# An antibody Fv against an actinomycete RNA polymerase sigma factor

Target sequence: MPKGGHHDASTRDAPVTGAAVDPRAAPDLNDAEVIRRSLTEPECFSALFERYGRQIHHYAARRLGTQAAEDIVAETFFVAFRRRASYDLAQPVARPWLYGVATNLIARHRRTEERMYRALQRTGLDPLPEPLAEAVVRRVDAQVEDRRLAGTLAALHRRDRDVLLLVAWAELTYEEVAAALDIPVGTVRSRLNRARRKIRTALGDTDPTEEER

Starting heavy-chain and light-chain variable domains: VH: DVQLQESGPSLVKPSQTLSLTCSVTGDSVTGDRWSWIRKFPGNRLEYMGYVEGPNNTYYNPSLKSRISITRDTSKNQYYLDLNSVTTEDTATYYCANLRNHYWGQGTLVTVSA VL: DIVLTQSPATLSVTPGNSVSLSCRASQSNNMSVHWYQQKSHESPRLLIKAILFRMSGIPSRFSGSGSGTDFTLSINSVETEDFGMYFCQQNENGIRTFGGGTKLEIK

Computed backbone of the complex, before any changes:
């Protein structure tokens, strides 16, 4: 299958005249059309990777670090490809679905770390001292806040953290998060509110009077 | 590493169409929302609209009859067309990907006879 | 569309003092509120994402808070580099609006 779409370099204001070659190239299909076509032409699915691979990588890297993110991206698109027949074709945008797959895979990768952290807390050992952190840390104010935020995110219940980060980092709407995680929108709102409150408290100087209004 | 750069005329006459190009390097225009924002001389910002994927656009209702935002995936560019401009359309125009926090440098467009 | 009302329009402050900038939304629900700084001749810079999340590289003296329809950007111990325009911006289902802005200037 040939080339990406040749767009209107010369005829920007009169585009559709004479473009009678009917099979649109994959870049010109919406996500549902790409997925539907990929049921018989599997290579068409690569258009979703081109559209969303970088976003998924950034999201995974912010949650698990850069090294793990490559595996998460590969696993996300592999799982999405295998499940493409069950995609709801009434949904023209697959972005929330892909973030949902990625979020579930991220949760599976973090369970071992959470278990290890709890074990370290029970033994009284410091979570890995960062002897290199003392040598690397130069911007105390920013890094202190980052550590507290990271610690607070790790301490949130997984379900609250997933909602918070899908909204805050992936910028999904509440309805998109609901679809991504297969939960009611009301649950999205309650989890988000709970997560935000915990983050504000952990960052210190939370003003109780702001809640009275 | 991702860069957005506006280009187009700096002076447009009333009643003409303002046409701007945003050239994107380091990311693809294919898979996200790509926006235009303008700043008026009084420092007020106005969100103008976006294009996302094939034929998925949003336009600010205040501009809806005059605005068109399109893309060219082969050139990795997207465009603003604003018809029937008046002096009230004098502003600095920015292209942006707000989800990923990329902004162009902005280009001042003056509408004047 | 949701209207964002920022107050005050101008805030004069002596460096070293702390300030709070207000953003009020015409509706609650489904709100993602962001805070931008724009200095003269620069593009807007995102400071706080989704009410609470300070962006990487933004000094810890900036913090965000709020709920419902009332949102606040706080700057503890303002520095001379902080003067400029501050905008709140909301994102509901991909539809974005900006507040009218607050100018932070030296007293």
């Amino acid at each position: 299958m040939p080339k990406g779409g040749h767009h209107d370099a010369s005829t920007r204001d009169a585009p559709v005249t004479g473009a009678a070659v009917d099979p649109r190239a994959a870049p010109d299909l919406n996500d549902a059309e790409v997925i539907r076509r990929s049921l018989t032409e599997p290579e068409c699915f690569s258009a979703l990777f081109e559209r969303y691979g970088r976003q998924i990588h950034h999201y995974a890297a912010r949650r698990l670090g850069t090294q793990a993110a490559e595996d998460i991206v590969a696993e996300t698109f592999f799982v999405a490809f295998r499940r493409r027949a069950s995609y709801d074709l009434a949904q023209p945008v697959a972005r929330p679905w892909l973030y949902g797959v990625a979020t579930n895979l991220i949760a599976r990768h973090r369970r071992t770390e959470e278990r290890m952290y709890r074990a370290l807390q029970r033994t009284g050992l410091d979570p890995l001292p960062e002897p290199l952190a003392e040598a690397v840390v130069r911007r105390v104010d920013a890094q202190v806040e980052d550590r507290r935020l990271a610690g607070t995110l790790a301490a949130l219940h997984r379900r609250d953290r997933d909602v918070l980060l899908l909204v805050a980092w992936a910028e999904l709407t509440y309805e998109e998060v609901a679809a991504a995680l297969d939960i009611p929108v009301g649950t999205v709102r309650s989890r988000l509110n709970r997560a935000r409150r915990k983050i504000r408290t952990a960052l210190g100087d939370t003003d109780p009077t702001e809640e009275e209004r | 590493d991702v860069q957005l750069q506006e280009s187009g005329p700096s002076l447009v006459k009333p009643s003409q169409t303002l046409s701007l190009t945003c050239s994107v390097t380091g990311d693809s225009v294919t898979g996200d929302r790509w926006s235009w924002i303008r700043k008026f001389p009084g420092n007020r910002l106005e969100y103008m609209g976006y294009v996302e994927g094939p034929n998925n656009t949003y336009y600010n209702p205040s501009l809806k009859s005059r605005i068109s935002i399109t893309r060219d995936t082969s050139k990795n560019q997207y465009y603003l067309d604003l018809n029937s401009v008046t002096t009230e359309d004098t502003a600095t125009y920015y292209c942006a990907n707000l989800r990923n926090h990329y902004w162009g440098q902005g280009t001042l467009v003056t509408v004047s006879a | 569309d949701i209207v964002l009302t920022q107050s005050p329009a101008t805030l004069s402050v002596t460096p070293g003092n702390s300030v709070s900038l207000s953003c009020r939304a015409s509706q609650s629900n489904n709100m993602s509120v962001h805070w931008y700084q724009q200095k003269s001749h620069e593009s807007p810079r995102l400071l706080i994402k989704a009410i609470l999340f300070r962006m990487s590289g933004i000094p810890s003296r900036f913090s965000g808070s709020g709920s419902g329809t009332d949102f606040t950007l706080s700057i503890n111990s303002v520095e001379t580099e902080d003067f400029g325009m501050y905008f709140c911006q909301q994102n509901e289902n991909g539809i974005r609006t900006f507040g009218g802005g607050t100018k932070l200037e030296i007293k």

The site on the sigma factor is largely helical. One side presents the target's R51, R54 and Q55, along with the segment from P27 to N30. The other offers the target's nonpolar L149, L164, A168 and I199, bordered by E171, Y174 and R196. At the start, the heavy chain mainly engages the first side and the light chain the second.

Residues are numbered sequentially along each chain, without an antibody numbering scheme. All structures and binding effects are model predictions, and experiments might show otherwise. Each design is built from the incumbent, the best design so far, and compared with it.

## Heavy-chain T30L/G31D with light-chain I51A/R54N

Predicted affinity decreases sharply with these four mutations. In the starting complex, heavy-chain T30 rests against the target's R51, and its neighbor G31 grazes the target's R51 and Y52. In CDR-L2, light-chain I51 lies against the target's R196 and light-chain R54 against the target's E145.

The mutant cannot be placed reliably, so its contacts are unknown. Added bulk in CDR-H1 and shorter side chains in CDR-L2 could each be responsible. The starting design remains the incumbent.

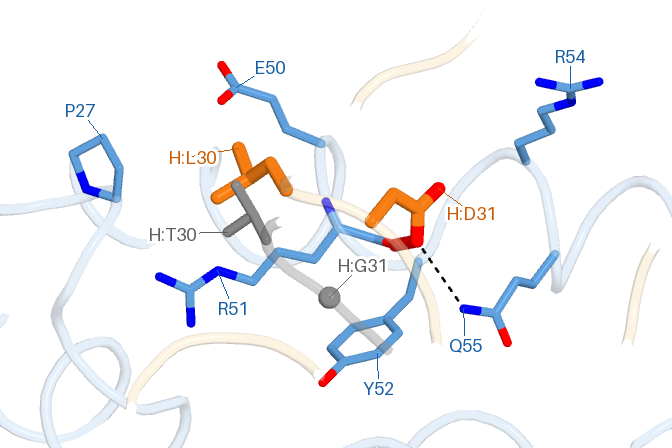
Heavy-chain T30L/G31D near the target's R51, Y52 and Q55, with old side chains in gray, new ones in orange and target residues in blue. Throughout, dashed lines are the polar contacts of just the one model drawn; the text counts only contacts that most of the models share.

## Light-chain N30D

This mutation is computed to be favorable. The original CDR-L1 asparagine only brushes the target's Y174. The aspartate hydrogen-bonds to the target's N193, while its backbone bonds to the target's Y174 and R196.

Aspartate keeps the size of asparagine but adds a negative charge, which plausibly suits the arginine nearby. The Fv also repositions, giving heavy-chain R71 a salt bridge to the target's D28, so the benefit may not be wholly local. N30D is carried forward.

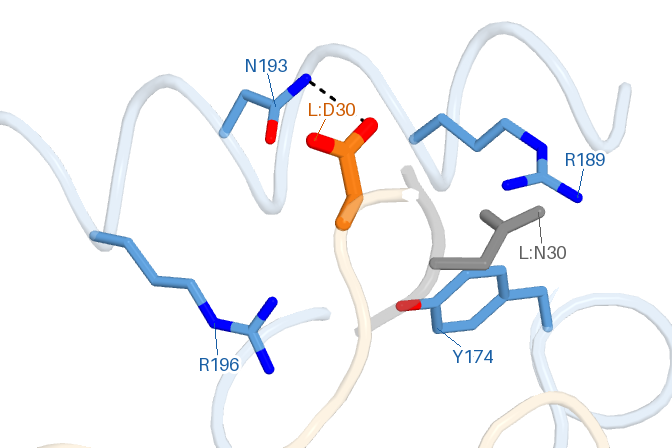
Light-chain N30D with the target's Y174, R189, N193 and R196, the old binder superimposed on the new pose.

## Heavy-chain P54G

The calculation disfavors this substitution. The CDR-H2 proline sits against the target's D28, whereas glycine only skims the target's L29, N30 and R51. Heavy-chain R71 loses its salt bridge as the Fv moves.

Removing the ring takes away contact surface and loosens the backbone. In this setting, new light-chain contacts with the target's L203 and Y174 apparently do not compensate. The incumbent stands.

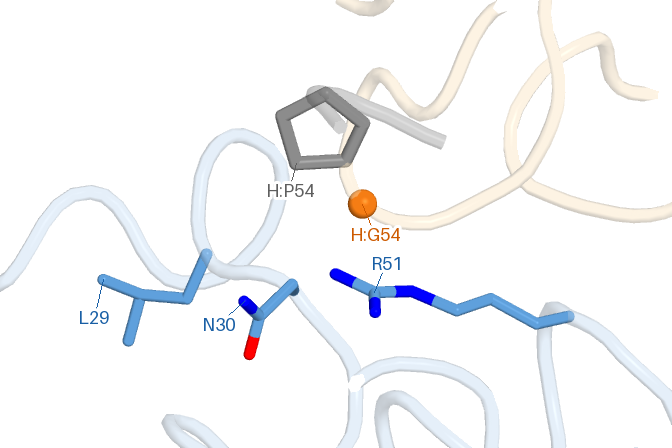
Heavy-chain P54G beside the target's L29, N30 and R51, with the old binder overlaid on the new pose.

## Heavy-chain R33N

Predicted affinity decreases. The CDR-H1 arginine forms a salt bridge with the target's E176, but the shorter, neutral asparagine finds no consistent partner. Other contacts in the loop rearrange, and heavy-chain R71 parts from the target's D28. Reach and positive charge both seem useful at position 33, and the arginine is retained.

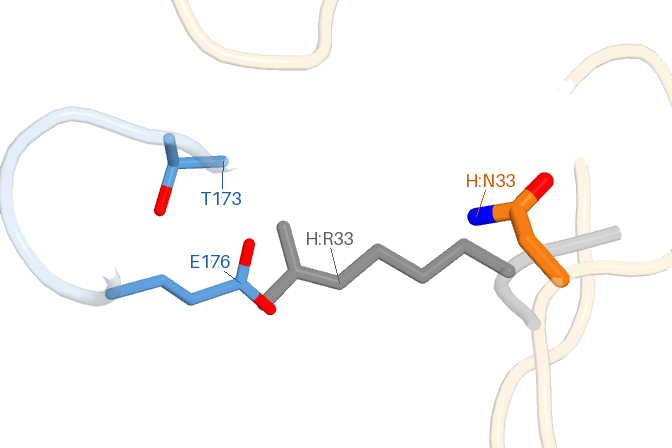
Heavy-chain R33N near the target's T173 and E176.

## Heavy-chain R99K with light-chain S32A/L52I/N93S

Together these mutations are computed to be strongly unfavorable. In the incumbent, heavy-chain R99 hydrogen-bonds to the target's Q55 and lies against its E171. Light-chain S32 grazes the target's V167, Y174 and R196, light-chain L52 meets the target's I199, and light-chain N93 bonds to the backbone of the target's Y174.

Each substitution looks conservative, yet the combination yields no trustworthy model of the complex. Small changes in shape and hydrogen bonding may add up, but no single cause can be identified. None is kept.

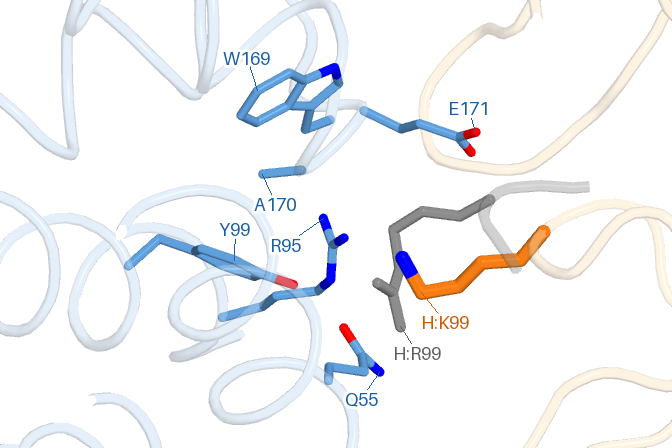
Heavy-chain R99K among the target's Q55, R95 and E171.

## Light-chain N91S

Here the predicted affinity decreases. The CDR-L3 asparagine makes marginal contact with the target's E171, and the shorter serine makes no lasting contact at all. The Fv settles differently, separating heavy-chain R99 from the target's E171 and heavy-chain E52 from the target's V93. So small a local loss hardly explains the result, though the asparagine may help orient the Fv. It stays in place.

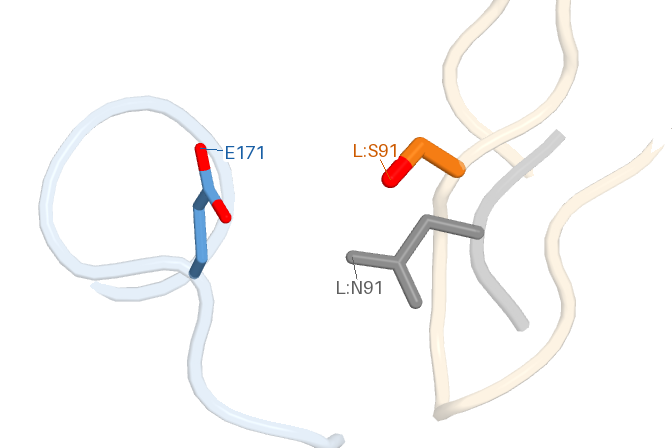
Light-chain N91S next to the target's E171.

## Heavy-chain G53A

Alanine is disfavored by the calculation. The CDR-H2 glycine has no persistent target contact, while the added methyl group presses against the target's R51. The Fv moves, and although CDR-H3 gains hydrogen bonds, heavy-chain T30 loses the target's R51 and heavy-chain G31 its backbone bond to the target's Q55.

The new side chain may displace neighbors that were already well placed, or alter a loop conformation suited to glycine. The incumbent is unchanged.

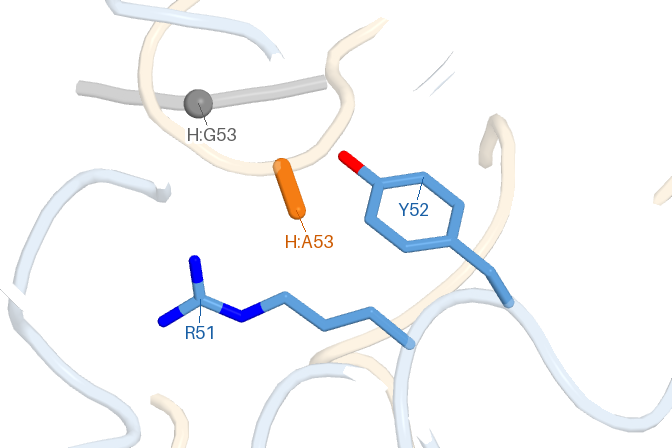
Heavy-chain G53A by the target's R51 and Y52, with the old binder laid over the new pose.

## Heavy-chain R99P

This CDR-H3 mutation is computed to be unfavorable. The arginine contacts the target's Q55 and E171, at the price of sitting near the target's like-charged R95. Proline removes that repulsion but gives up those contacts, merely brushing the target's R62, and the Fv changes position. Losing Q55 and constraining the backbone probably outweigh any electrostatic relief. The mutation is discarded.

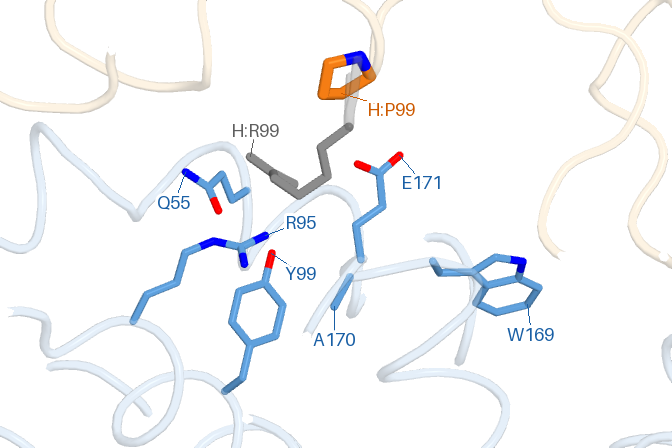
Heavy-chain R99P near the target's Q55, R95 and E171.

## Heavy-chain P54G/R99D/N100F with light-chain N29L

Predicted affinity increases with this combination. Heavy-chain N100 had no regular partner, whereas F100 lies against the target's R54, Q55 and H58. Heavy-chain D99 keeps contact with the target's Q55 and removes a positive charge near the target's R95. Heavy-chain G54 trades the proline's contact with the target's D28 for glancing ones, and light-chain L29 loses the asparagine's faint contact with the target's Y174.

An aromatic ring covering polar side chains and relief of charge repulsion are both plausible benefits, but neither is isolated. P54G was disfavored alone, so it may be either outweighed or better accommodated in the repositioned Fv. All four mutations pass into the new incumbent.

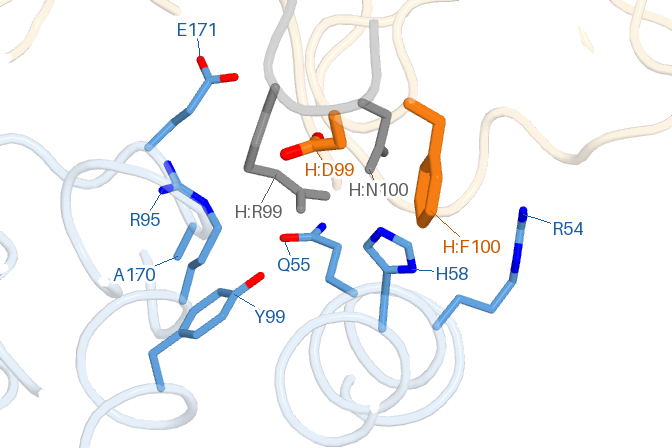
Heavy-chain R99D/N100F with the target's R54, Q55, H58 and R95.

## Heavy-chain G53R

The calculation strongly disfavors arginine here. Glycine now lies lightly against the target's D31, R51 and Y52, and its replacement pushes a positive charge up against R51. As the Fv moves, heavy-chain N56 loses the target's V93 and heavy-chain R71 its bond to the backbone of the target's P27. Repulsion probably compounds the crowding suggested by alanine. Glycine is retained.

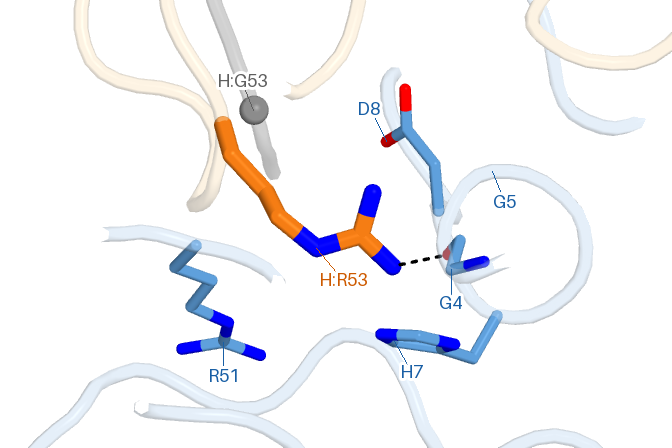
Heavy-chain G53R near the target's R51 and its N-terminal H7 and D8.

## Light-chain N93T

Predicted affinity is essentially unchanged. In the current incumbent this CDR-L3 position no longer contacts the target consistently, and threonine does not alter that. Neighboring light-chain E92 loses contact with the target's Y174 at no evident cost. The incumbent stays.

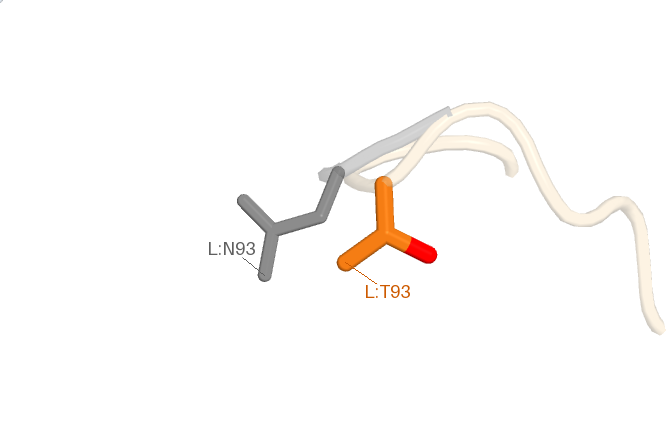
Light-chain N93T, with no target residue close enough to be drawn.

## Heavy-chain N56V

Valine is favored by the calculation. The CDR-H2 asparagine rests against the target's V93, while valine covers both V93 and the adjacent P92. These nonpolar side chains offer an amide no hydrogen-bond partner, so a compact hydrocarbon is probably the better match. Heavy-chain E52 also regains the target's V93, and light-chain L52 reaches the target's L149. N56V joins the incumbent.

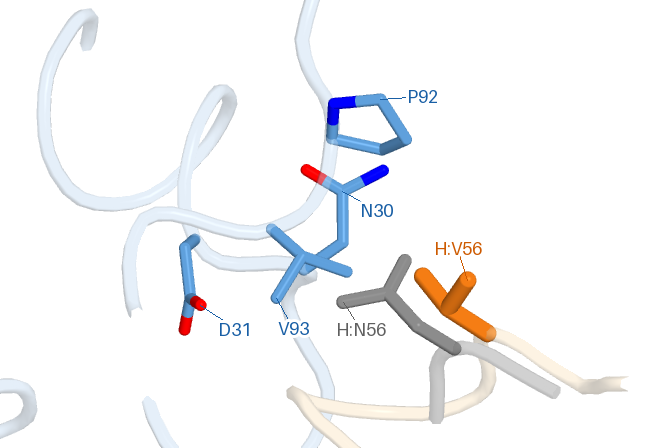
Heavy-chain N56V beside the target's P92 and V93.

## Heavy-chain D27S/E52D/G53S with light-chain F53L

The combination is computed to be roughly neutral. Heavy-chain S27 replaces a salt bridge to the target's R54 with a hydrogen bond. Heavy-chain D52 keeps the salt bridge to the target's R95, leaving V93 and the like-charged E176 behind, and heavy-chain S53 meets the target's R51. Light-chain L53 keeps the target's L149 and gains L164, but loses A168 and W169.

In the adjusted pose, light-chain E92 pairs with the target's R189, while light-chain D30 loses a salt bridge to the target's R196. Gains and losses may cancel, so no individual mutation can be called harmless. None is adopted.

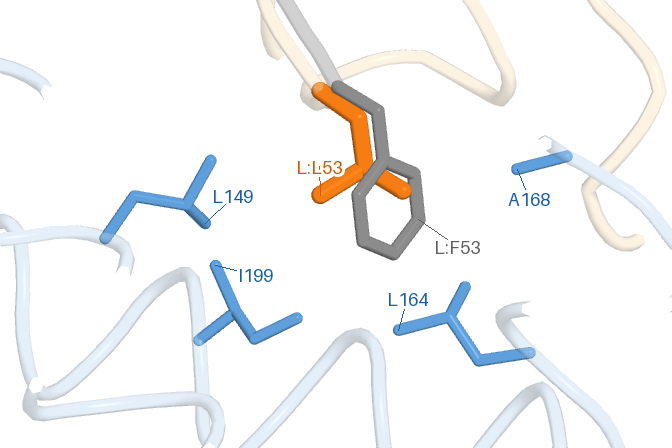
Light-chain F53L among the target's L149, L164, A168 and I199, with the old binder superimposed on the new pose.

## Heavy-chain D99Y

Predicted affinity decreases. The aspartate contacts only the target's Q55. Tyrosine keeps that contact, extends to the target's R95 and A170, and hydrogen-bonds to the target's R95 and Y99. However, the Fv moves, and heavy-chain R33 loses the target's R95 and its bonds to the backbone of the target's A170 and E171. The ring seems to gain its contacts at the expense of R33, and it also removes a negative charge near the target's arginine. Aspartate is kept.

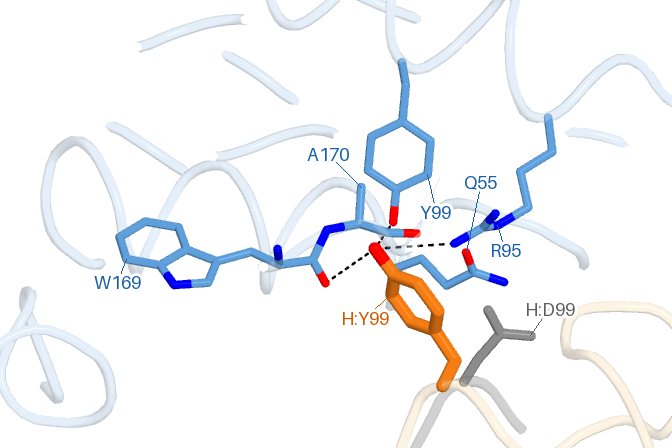
Heavy-chain D99Y among the target's Q55, R95, Y99 and A170.

## The resulting design

The best design carries heavy-chain P54G/N56V/R99D/N100F and light-chain N29L/N30D. Its interface is modelled with confidence, and its predicted affinity is far above that of the starting Fv.

Final sequences: VH: DVQLQESGPSLVKPSQTLSLTCSVTGDSVTGDRWSWIRKFPGNRLEYMGYVEGGNVTYYNPSLKSRISITRDTSKNQYYLDLNSVTTEDTATYYCANLDFHYWGQGTLVTVSA VL: DIVLTQSPATLSVTPGNSVSLSCRASQSLDMSVHWYQQKSHESPRLLIKAILFRMSGIPSRFSGSGSGTDFTLSINSVETEDFGMYFCQQNENGIRTFGGGTKLEIK

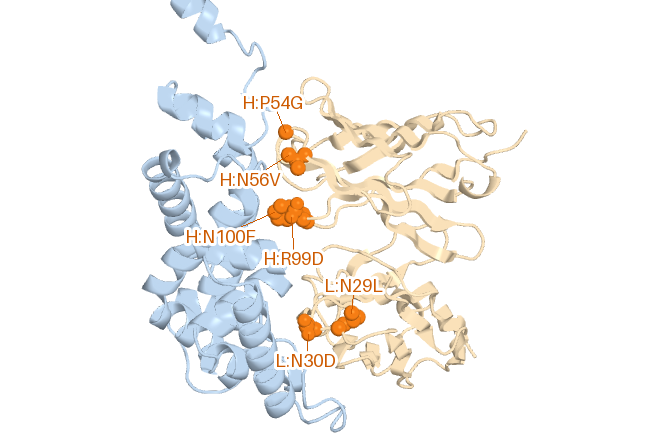
The whole final complex, with the target in pale blue, the binder in pale orange and side chains that differ from the start as orange spheres.

## What the target asks of a binder

The predictions favor an aspartate at light-chain 30, by the target's Y174 and R196, and a compact nonpolar residue at heavy-chain 56, against the target's P92 and V93. Heavy-chain 33 prefers a long, basic side chain, which in the final model bonds to the backbone of the target's A170 and E171. An acidic heavy-chain 99 and an aromatic heavy-chain 100 suit the surface around the target's Q55, though they are favored only as part of a group.

Other supports appear in the final model without having been tested singly. Light-chain M31, A50, L52 and F53 cover the nonpolar patch. Heavy-chain D27 and E52 pair with the target's R54 and R95, and light-chain K49 with the target's E171.

The calculations argue against enlarging heavy-chain G53 on its own, above all with a positive charge facing the target's R51. They also disfavor proline or tyrosine at heavy-chain 99 and serine at light-chain 91. New contacts appear most useful when they leave the neighboring ones intact.